Q: The site on this DUF2141 domain-containing protein, from Burkholderiales genera incertae sedis, mixes greasy and aromatic strand residues with loops bearing charges, prolines and exposed backbone. How can a nanobody cover the nonpolar parts while satisfying the polar ones?

Target sequence: MNPGLTLRTLAPTLLLLSFGHVVQAQVCAQVEVQGLTIGQGMLMIASYADEASFRKSPVATLKVEPTTETLQVQVCGFTGRAAAFTIYQDLNGNGTLDTNPFGVPIEPWGASGKPSALAPPTWGTTQVPLDGSTVVVKLIK

Starting nanobody: EVQLVESGGGVVQPGGSLRLSCVASRIDIDYHSMAWYRQTPGNQRDWLATIDFLGFLNYADSVKGRFTVSRDNAKNTVYLQMNSLRPEDTALYYCRDNNYDYWGQGTLVTVSS

Predicted complex (target, then binder):
């Protein structure tokens, strides 16, 4: 077998530069709020994406009419895998969470995860996964 | 005893900005509702902004869109960022702990040309 002579050809390589736009998909959570007083005031929802922002810089704040005792609310704007929710029902419509002189809420309030009626929520007790399951928040009175 | 110490007041021209600080001692502001008020001579204190223990932010209509309340729990400090200041914002500014009804001594803001 005779070895063939290989001819080297230098072909110009066309470098195709594509400039793609990175579109970051936003994640939504379905939040079920339980224990509303129907038709009284407004339901106030704050949502948080991480511990650094928790109870400081909400990702979203929603104001929703309490049309049923149990209400489904969609909250969007997340880019991570966890969120936390704090909620109160503004019964008198003054736009603030009313408290007694010791700072204990006198309006119904709640948080996701495992809240305590005796302590403010923490990120650790409040965070829930954004995995498509419904986030249940039961108001504490 | 619990103390709230305001700082950051001063003299600024209309349209300017100031950032007020309120450093708390002997309480953990993470668990409290904290507020800013202001007072002009001969008048009652006017509420401006609140950050509550659930993290909701609320503002008086007169300052909404210009003022921002925030807190840094690591520094035990509440802030009031004031933008687009007007001569009518001239006042003594107070920090308040709404849970215990404690007040700071105030910091003076003067907005004049």
């Amino acid at each position: 077998m005779n070895p063939g002579l290989t001819l080297r050809t230098l072909a110009p390589t066309l470098l195709l530069l594509s400039f793609g736009h990175v579109v970051q998909a936003q994640v939504c959570a379905q939040v079920e709020v339980q224990g509303l007083t129907i038709g009284q005031g407004m339901l106030m929802i704050a949502s948080y994406a991480d511990e650094a922002s928790f109870r400081k810089s909400p990702v979203a704040t929603l104001k929703v009419e309490p049309t049923t005792e149990t209400l489904q609310v969609q909250v969007c704007g997340f880019t991570g895998r966890a969120a936390a929710f704090t909620i109160y029902q503004d019964l008198n419509g003054n736009g603030t969470l009313d408290t007694n002189p010791f700072g204990v809420p006198i309006e119904p309030w709640g948080a996701s995860g495992k809240p305590s009626a005796l302590a403010p929520p923490t990120w650790g007790t409040t965070q829930v996964p954004l995995d498509g399951s419904t986030v249940v928040v039961k108001l504490i009175k | 005893e619990v103390q709230l110490v305001e700082s950051g007041g001063g003299v600024v021209q209309p349209g300017g900005s100031l950032r007020l600080s309120c450093v708390a001692s002997r309480i953990d502001i993470d668990y409290h509702s904290m507020a800013w008020y202001r007072q002009t001579p001969g008048n009652q204190r006017d509420w401006l902004a609140t950050i509550d223990f659930l993290g909701f932010l609320n503002y008086a209509d007169s300052v909404k869109g210009r003022f921002t309340v925030s807190r840094d729990n690591a520094k035990n400090t509440v802030y009031l960022q004031m933008n687009s200041l007007r001569p009518e914002d001239t006042a003594l500014y107070y920090c308040r702990d709404n849970n215990y009804d404690y007040w700071g001594q105030g910091t003076l803001v003067t907005v004049s040309s």

A: We can follow mutations to the binder, each step building on the working design, the best so far. All structures and binding effects are computed estimates, untested by experiment. Numbering runs sequentially along each chain, without an antibody scheme.

Q: Would D30K in CDR1 with N99F in CDR3 outcompete the starting design?

A: No, it is predicted to lose, and it cannot be placed reliably. The binder's Asp30 forms a salt bridge with target Arg55, which lysine would probably repel. Phenylalanine also adds bulk where the binder's Asn99 meets target Gly103, so either mutation could be responsible.

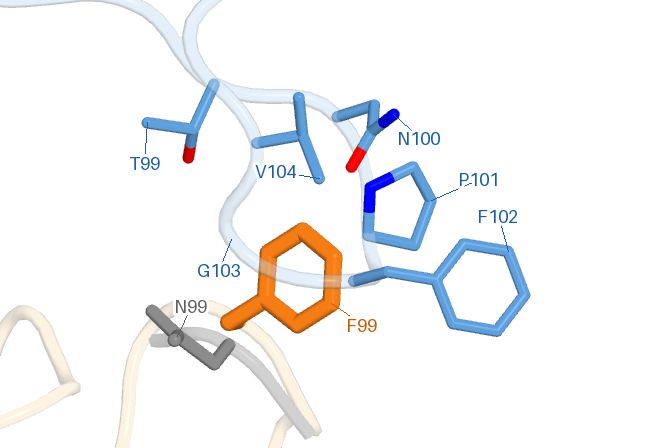
N99F laid onto the earlier pose near target Thr99, Pro101 and Gly103, with the old side chain gray, the new orange and target residues blue. Dashes in these pictures mark polar contacts in a single prediction; the text follows the consensus of the predictions, so the two can differ.

Q: How do F53I and N58K in CDR2, with Y100R in CDR3, alter recognition?

A: Predicted recognition improves, making this the working design. Ile53 keeps the backbone hydrogen bond to target Arg55 and contact with Leu97 and Pro105, but gives up Pro120 and Pro121. Lys58 lies against target Gly95 and bonds to the Asn94 backbone, whereas asparagine bonded to Gly95. Arg100, like the tyrosine, only grazes the target, and the binder's Asn99 gains a hydrogen bond to target Thr99. No single mutation can be credited.

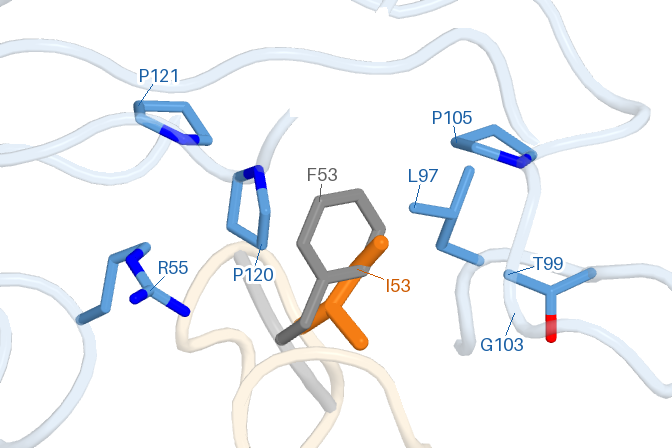
F53I among target Arg55, Leu97, Pro105, Pro120 and Pro121.

Q: Is L54F with G55T, both in CDR2, an upgrade?

A: Yes, a predicted upgrade, and both are kept. Phe54 loses leucine's backbone bond to target Thr86 but retains the one to Tyr48, still nestles among Thr86, Tyr88, Leu97, Trp109 and Pro121, and adds Arg55. Thr55 hydrogen-bonds to target Tyr48 and reaches Arg55, Lys56 and Pro58, which glycine could not. The binder's Tyr31 gains bonds to target Arg55 and Pro121, while its Arg71 loses both a bond and a like-charge encounter with Arg55. Fuller packing may explain the gain.

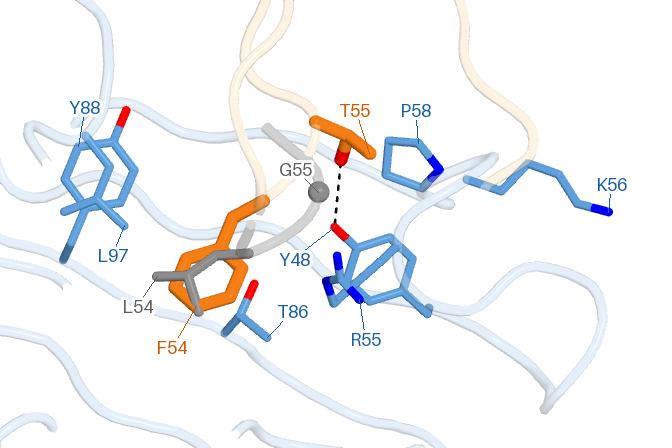
L54F and G55T beside target Tyr48, Arg55, Pro58 and Tyr88.

Q: Would F56I in CDR2 with N99R in CDR3 outcompete the working design?

A: No, it is expected to lose heavily. The binder's Phe56 covers target Met44, Ile45, Ala46, Thr61, Lys63 and Tyr88; isoleucine reaches only Met44, Thr61 and Tyr88. Arg99 gains a salt bridge with target Asp98 but leaves Asn100 and Pro101, and the binder's Tyr31 loses its new bonds. The added charge pair apparently cannot offset these losses.

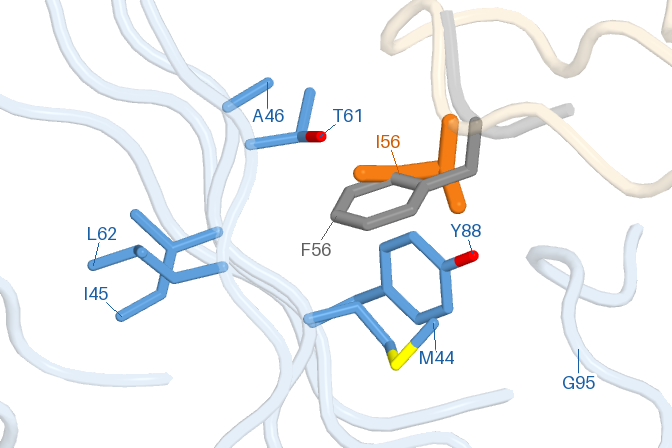
F56I facing target Met44, Ile45, Ala46, Thr61 and Tyr88.

Q: What do T55M and F56V in CDR2, with N99W in CDR3, do to recognition?

A: Predicted recognition worsens greatly, with no dependable binding geometry. Methionine lacks the hydroxyl that suits Thr55 to target Tyr48, valine is much smaller than Phe56, and tryptophan might crowd the target's Thr99 loop. Their effects cannot be separated.

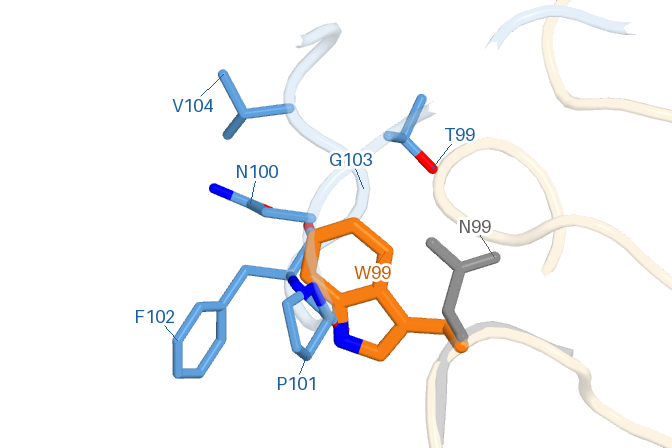
N99W laid onto the earlier pose beside target Thr99, Asn100 and Pro101.

Q: Is T55F alone an upgrade?

A: No, a large predicted downgrade, leaving the binder's placement uncertain. Threonine bonds to target Tyr48 while fitting against Arg55, Lys56 and Pro58. A phenyl ring has no hydroxyl and is probably too big for that space.

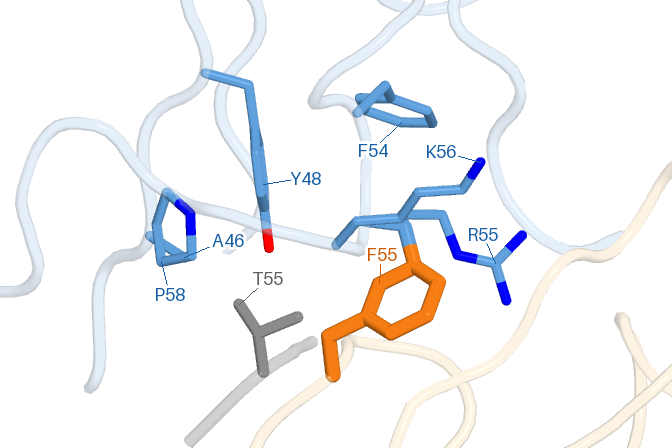
T55F near target Tyr48, Arg55, Lys56 and Pro58.

Q: Would R100V in CDR3 outcompete the working design?

A: No, it is predicted to lose. The binder's Arg100 now rests against target Pro101, which valine only brushes. Arginine's reach may help, though so small a contact explains little.

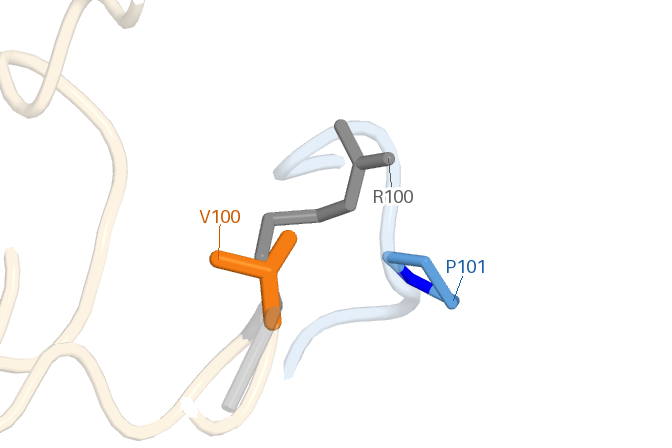
R100V beside target Pro101.

Q: How does D30Y in CDR1, with F54M and F56V in CDR2, change recognition?

A: It worsens sharply in the prediction, and no convincing complex emerges. The binder gives up its salt bridge to target Arg55 and both rings flanking target Tyr88. Methionine and valine remain greasy but may be poor substitutes for flat aromatic surfaces.

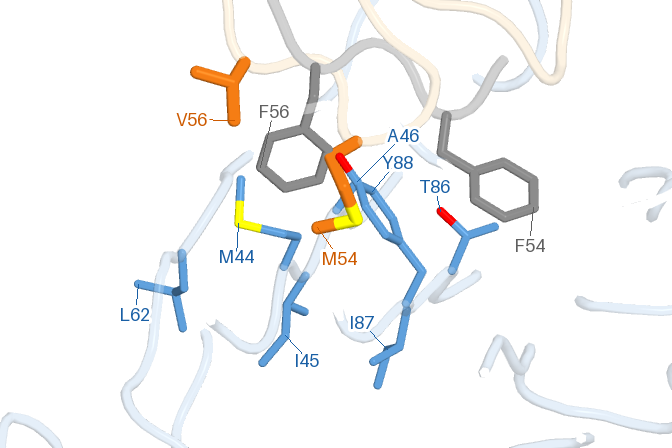
F54M and F56V with target Met44, Ala46, Thr86 and Tyr88.

Q: Is T50H with F56L, both in CDR2, an upgrade?

A: No, a steep predicted downgrade, without a trustworthy pose. The binder's Thr50 only skims target Thr96, and histidine might crowd it. Leucine may also cover the target's Met44 patch less fully than Phe56 does.

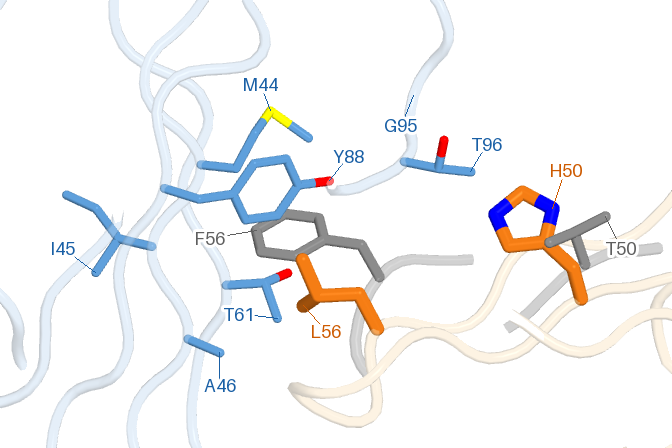
F56L and T50H near target Met44, Tyr88 and Thr96.

Q: Would D30Y and Y31W in CDR1, with F56E in CDR2, outcompete the working design?

A: No, the variant is expected to fall far behind, and its docking is unresolved. It removes the acid paired with target Arg55, replaces a tyrosine bonded to Arg55 and the Pro121 backbone, and puts a charge where Phe56 covers a largely nonpolar patch. Any of these could hurt.

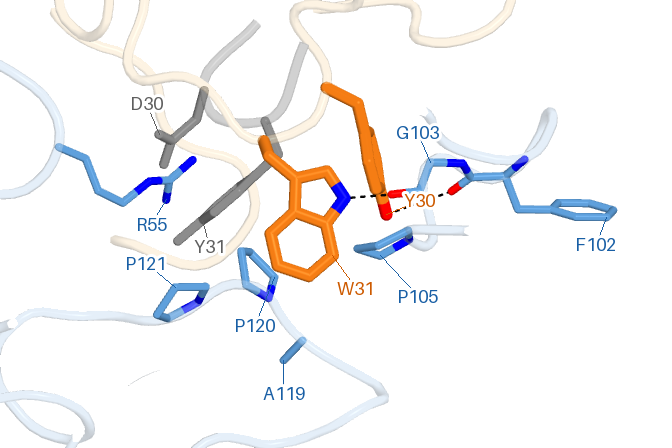
Y31W and D30Y by target Arg55, Pro120 and Pro121.

Q: How does F56Y alone affect recognition?

A: Predicted recognition becomes far worse, with no reliable placement. Tyrosine adds only a hydroxyl, so the ring's seat against target Met44, Ile45 and Ala46 may have little tolerance for extra length or polarity.

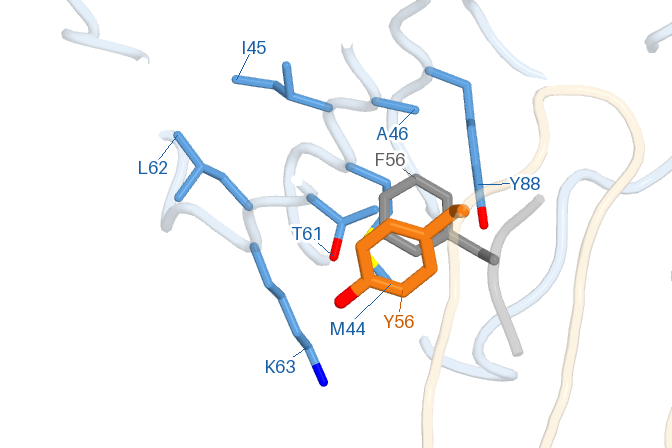
F56Y against target Met44, Ile45, Ala46 and Lys63.

Q: Is Y31M in CDR1 an upgrade?

A: Yes, a predicted upgrade, and it joins the working design. Methionine surrenders tyrosine's hydrogen bonds to target Arg55 and Pro121, keeps contact with Pro120, and adds Gly103 and Pro105. A flexible nonpolar chain seems to suit these prolines better. Elsewhere, the binder's Lys58 gains contact with target Gly95 and Thr96, while its Asn73 loses a bond to the Arg55 backbone.

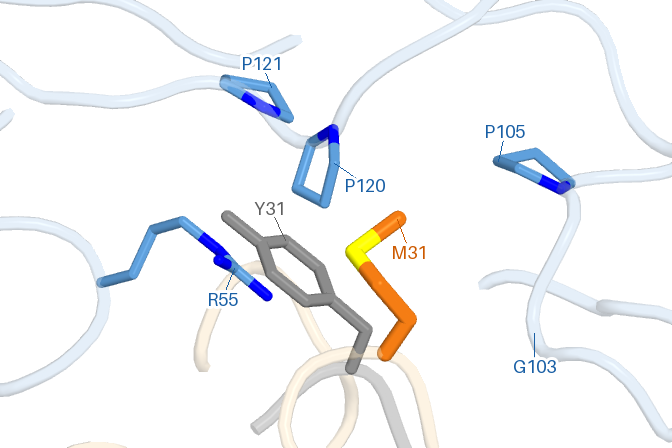
Y31M among target Arg55, Gly103, Pro105 and Pro120.

Q: Would N99S in CDR3 outcompete the working design?

A: Yes, it is predicted to win, and it is carried forward. Asparagine bonded to target Thr99 and the Asn100 backbone and touched Pro101; serine bonds to both the side chain and backbone of Thr99. The binder's Met31 backbone and Ile53 now reach Thr99 too, and its Asp52 meets target Leu97. The shorter side chain may let these loops settle closer.

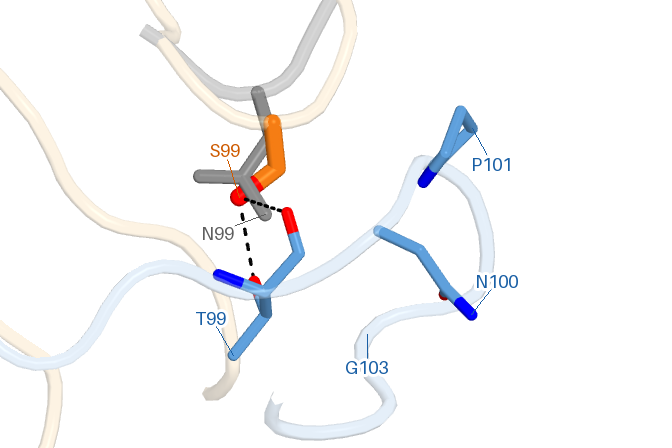
N99S beside target Thr99, Asn100 and Pro101.

Q: How does D30S in CDR1, with I53F and F54L in CDR2, alter recognition?

A: Modelled recognition deteriorates badly, and the binding geometry is uncertain. Serine cannot form a salt bridge with target Arg55. The other mutations restore starting residues beside target Leu97. Those were accommodated originally, so the lost charge or their changed surroundings may be responsible.

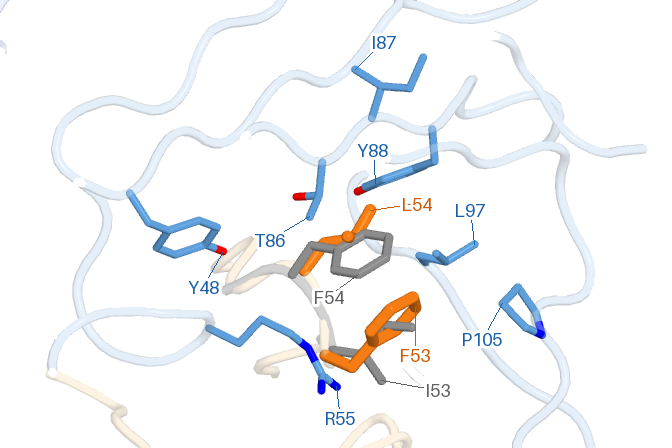
F54L and I53F laid onto the earlier pose near target Tyr48, Arg55 and Leu97.

Q: Is D52T with F54N, both in CDR2, an upgrade?

A: No, a major predicted downgrade, with no credible pose. The binder's Asp52 hydrogen-bonds to target Tyr88 and the Leu97 backbone, which shorter threonine may not manage. Small, polar asparagine is also an unlikely match for Phe54's place among target Leu97, Trp109 and Pro121.

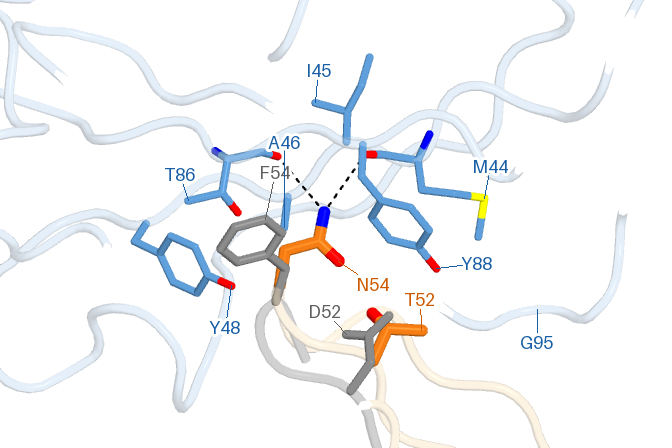
F54N and D52T near target Tyr48, Thr86 and Tyr88.

Q: Would D30G in CDR1, with D52T and I53F in CDR2, outcompete the working design?

A: No, it is expected to lose by a wide margin and cannot be docked convincingly. The binder loses the aspartates that engage target Arg55 and Tyr88, and gains bulk where Ile53 meets target Leu97 and Thr99. The individual costs are unknown.

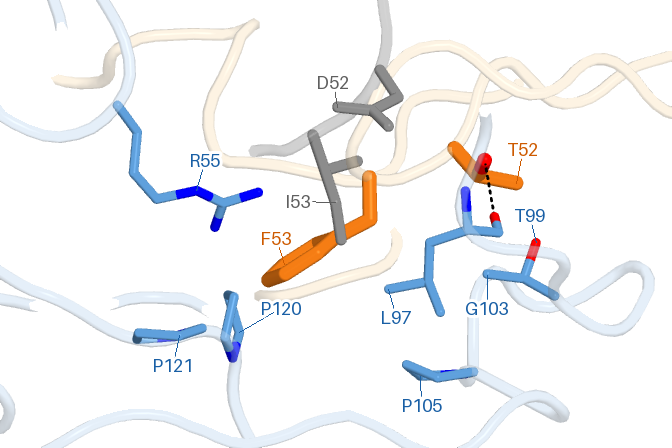
I53F and D52T by target Arg55, Leu97 and Thr99.

Q: What does K58Y in CDR2 do to recognition?

A: Predicted recognition worsens greatly, leaving no settled pose. Lysine runs along target Asn94, Gly95 and Thr96 and bonds to the Asn94 backbone. Asparagine also bonded to this loop, whereas a rigid ring may be unable to follow it.

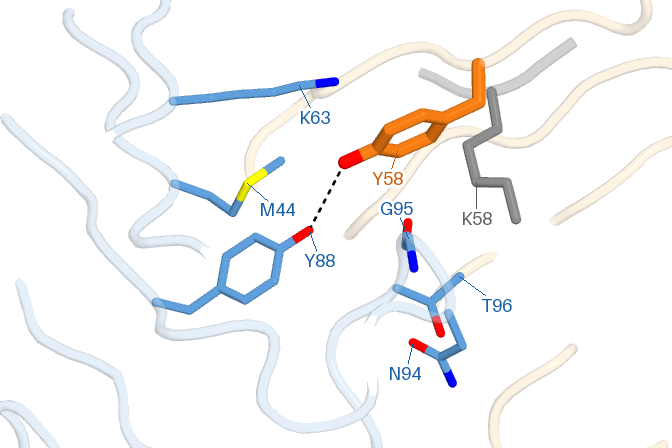
K58Y beside target Asn94, Gly95 and Thr96.

Q: Is F56Y an upgrade now that the binder carries Met31 and Ser99?

A: No, again a large predicted downgrade. This time tyrosine is placed and bonds to the backbone of target Ile45 and Leu62, but contact with Ala46 disappears, and the binder's Phe54 loses touch with target Arg55. The new bonds may come at the cost of the ring's fit and of stripping water from its hydroxyl.

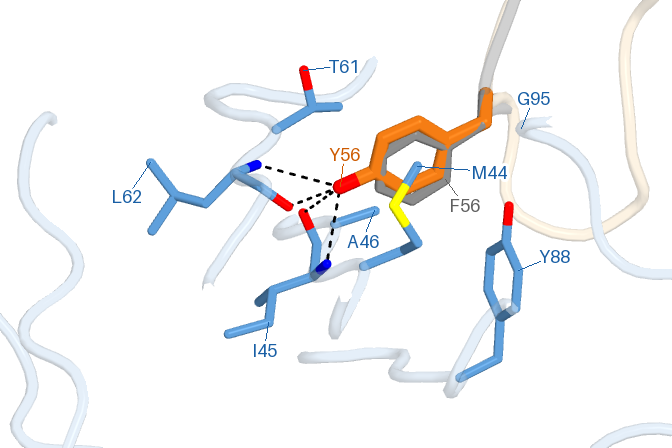
F56Y with target Ile45, Ala46, Leu62 and Tyr88.

Q: Which design comes out best overall?

A: The one carrying Y31M, F53I, L54F, G55T, N58K, N99S and Y100R. It is predicted to bind far better than the start, with a confidently modelled interface.

Final nanobody: EVQLVESGGGVVQPGGSLRLSCVASRIDIDMHSMAWYRQTPGNQRDWLATIDIFTFLKYADSVKGRFTVSRDNAKNTVYLQMNSLRPEDTALYYCRDNSRDYWGQGTLVTVSS

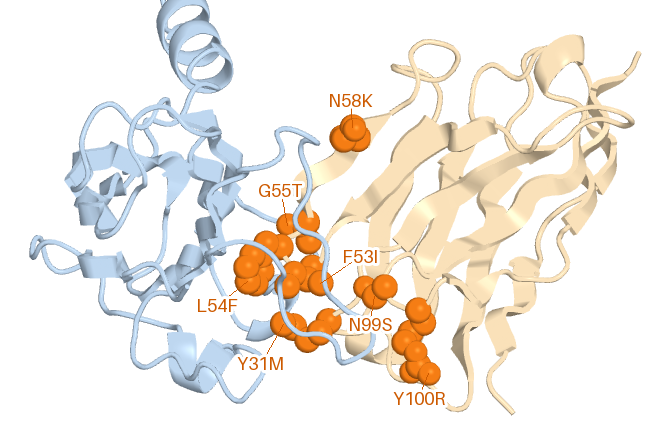
The final complex, with the target pale blue, the binder pale orange and side chains differing from the start as orange spheres.

Q: What does this target want from a binder?

A: The predictions favor an interface centered on CDR2: Phe56 over target Met44, Ile45 and Ala46, Phe54 against Leu97 and Trp109, and small, polar Thr55 bonded to Tyr48. Beside them, the binder's Ile53 covers target Leu97, and slender Lys58 follows the Asn94 loop. The binder's Asp30 pairs with target Arg55, its Asp52 bonds to Tyr88, and framework Asp72 pairs with Lys56. At the edges, the predictions favor flexible, nonpolar Met31 against the target's prolines, short Ser99 bonded to target Thr99, and long Arg100 reaching Pro101.

They disfavor tyrosine at binder position 56, phenylalanine at 55, tyrosine at 58 and valine at 100, each tested alone. Shrinking the ring at 54 or 56, replacing Asp30 or Asp52, and enlarging residue 99 also look unfavorable, though only tested in combinations. Here, close fit appears to matter more than additional hydrogen bonds.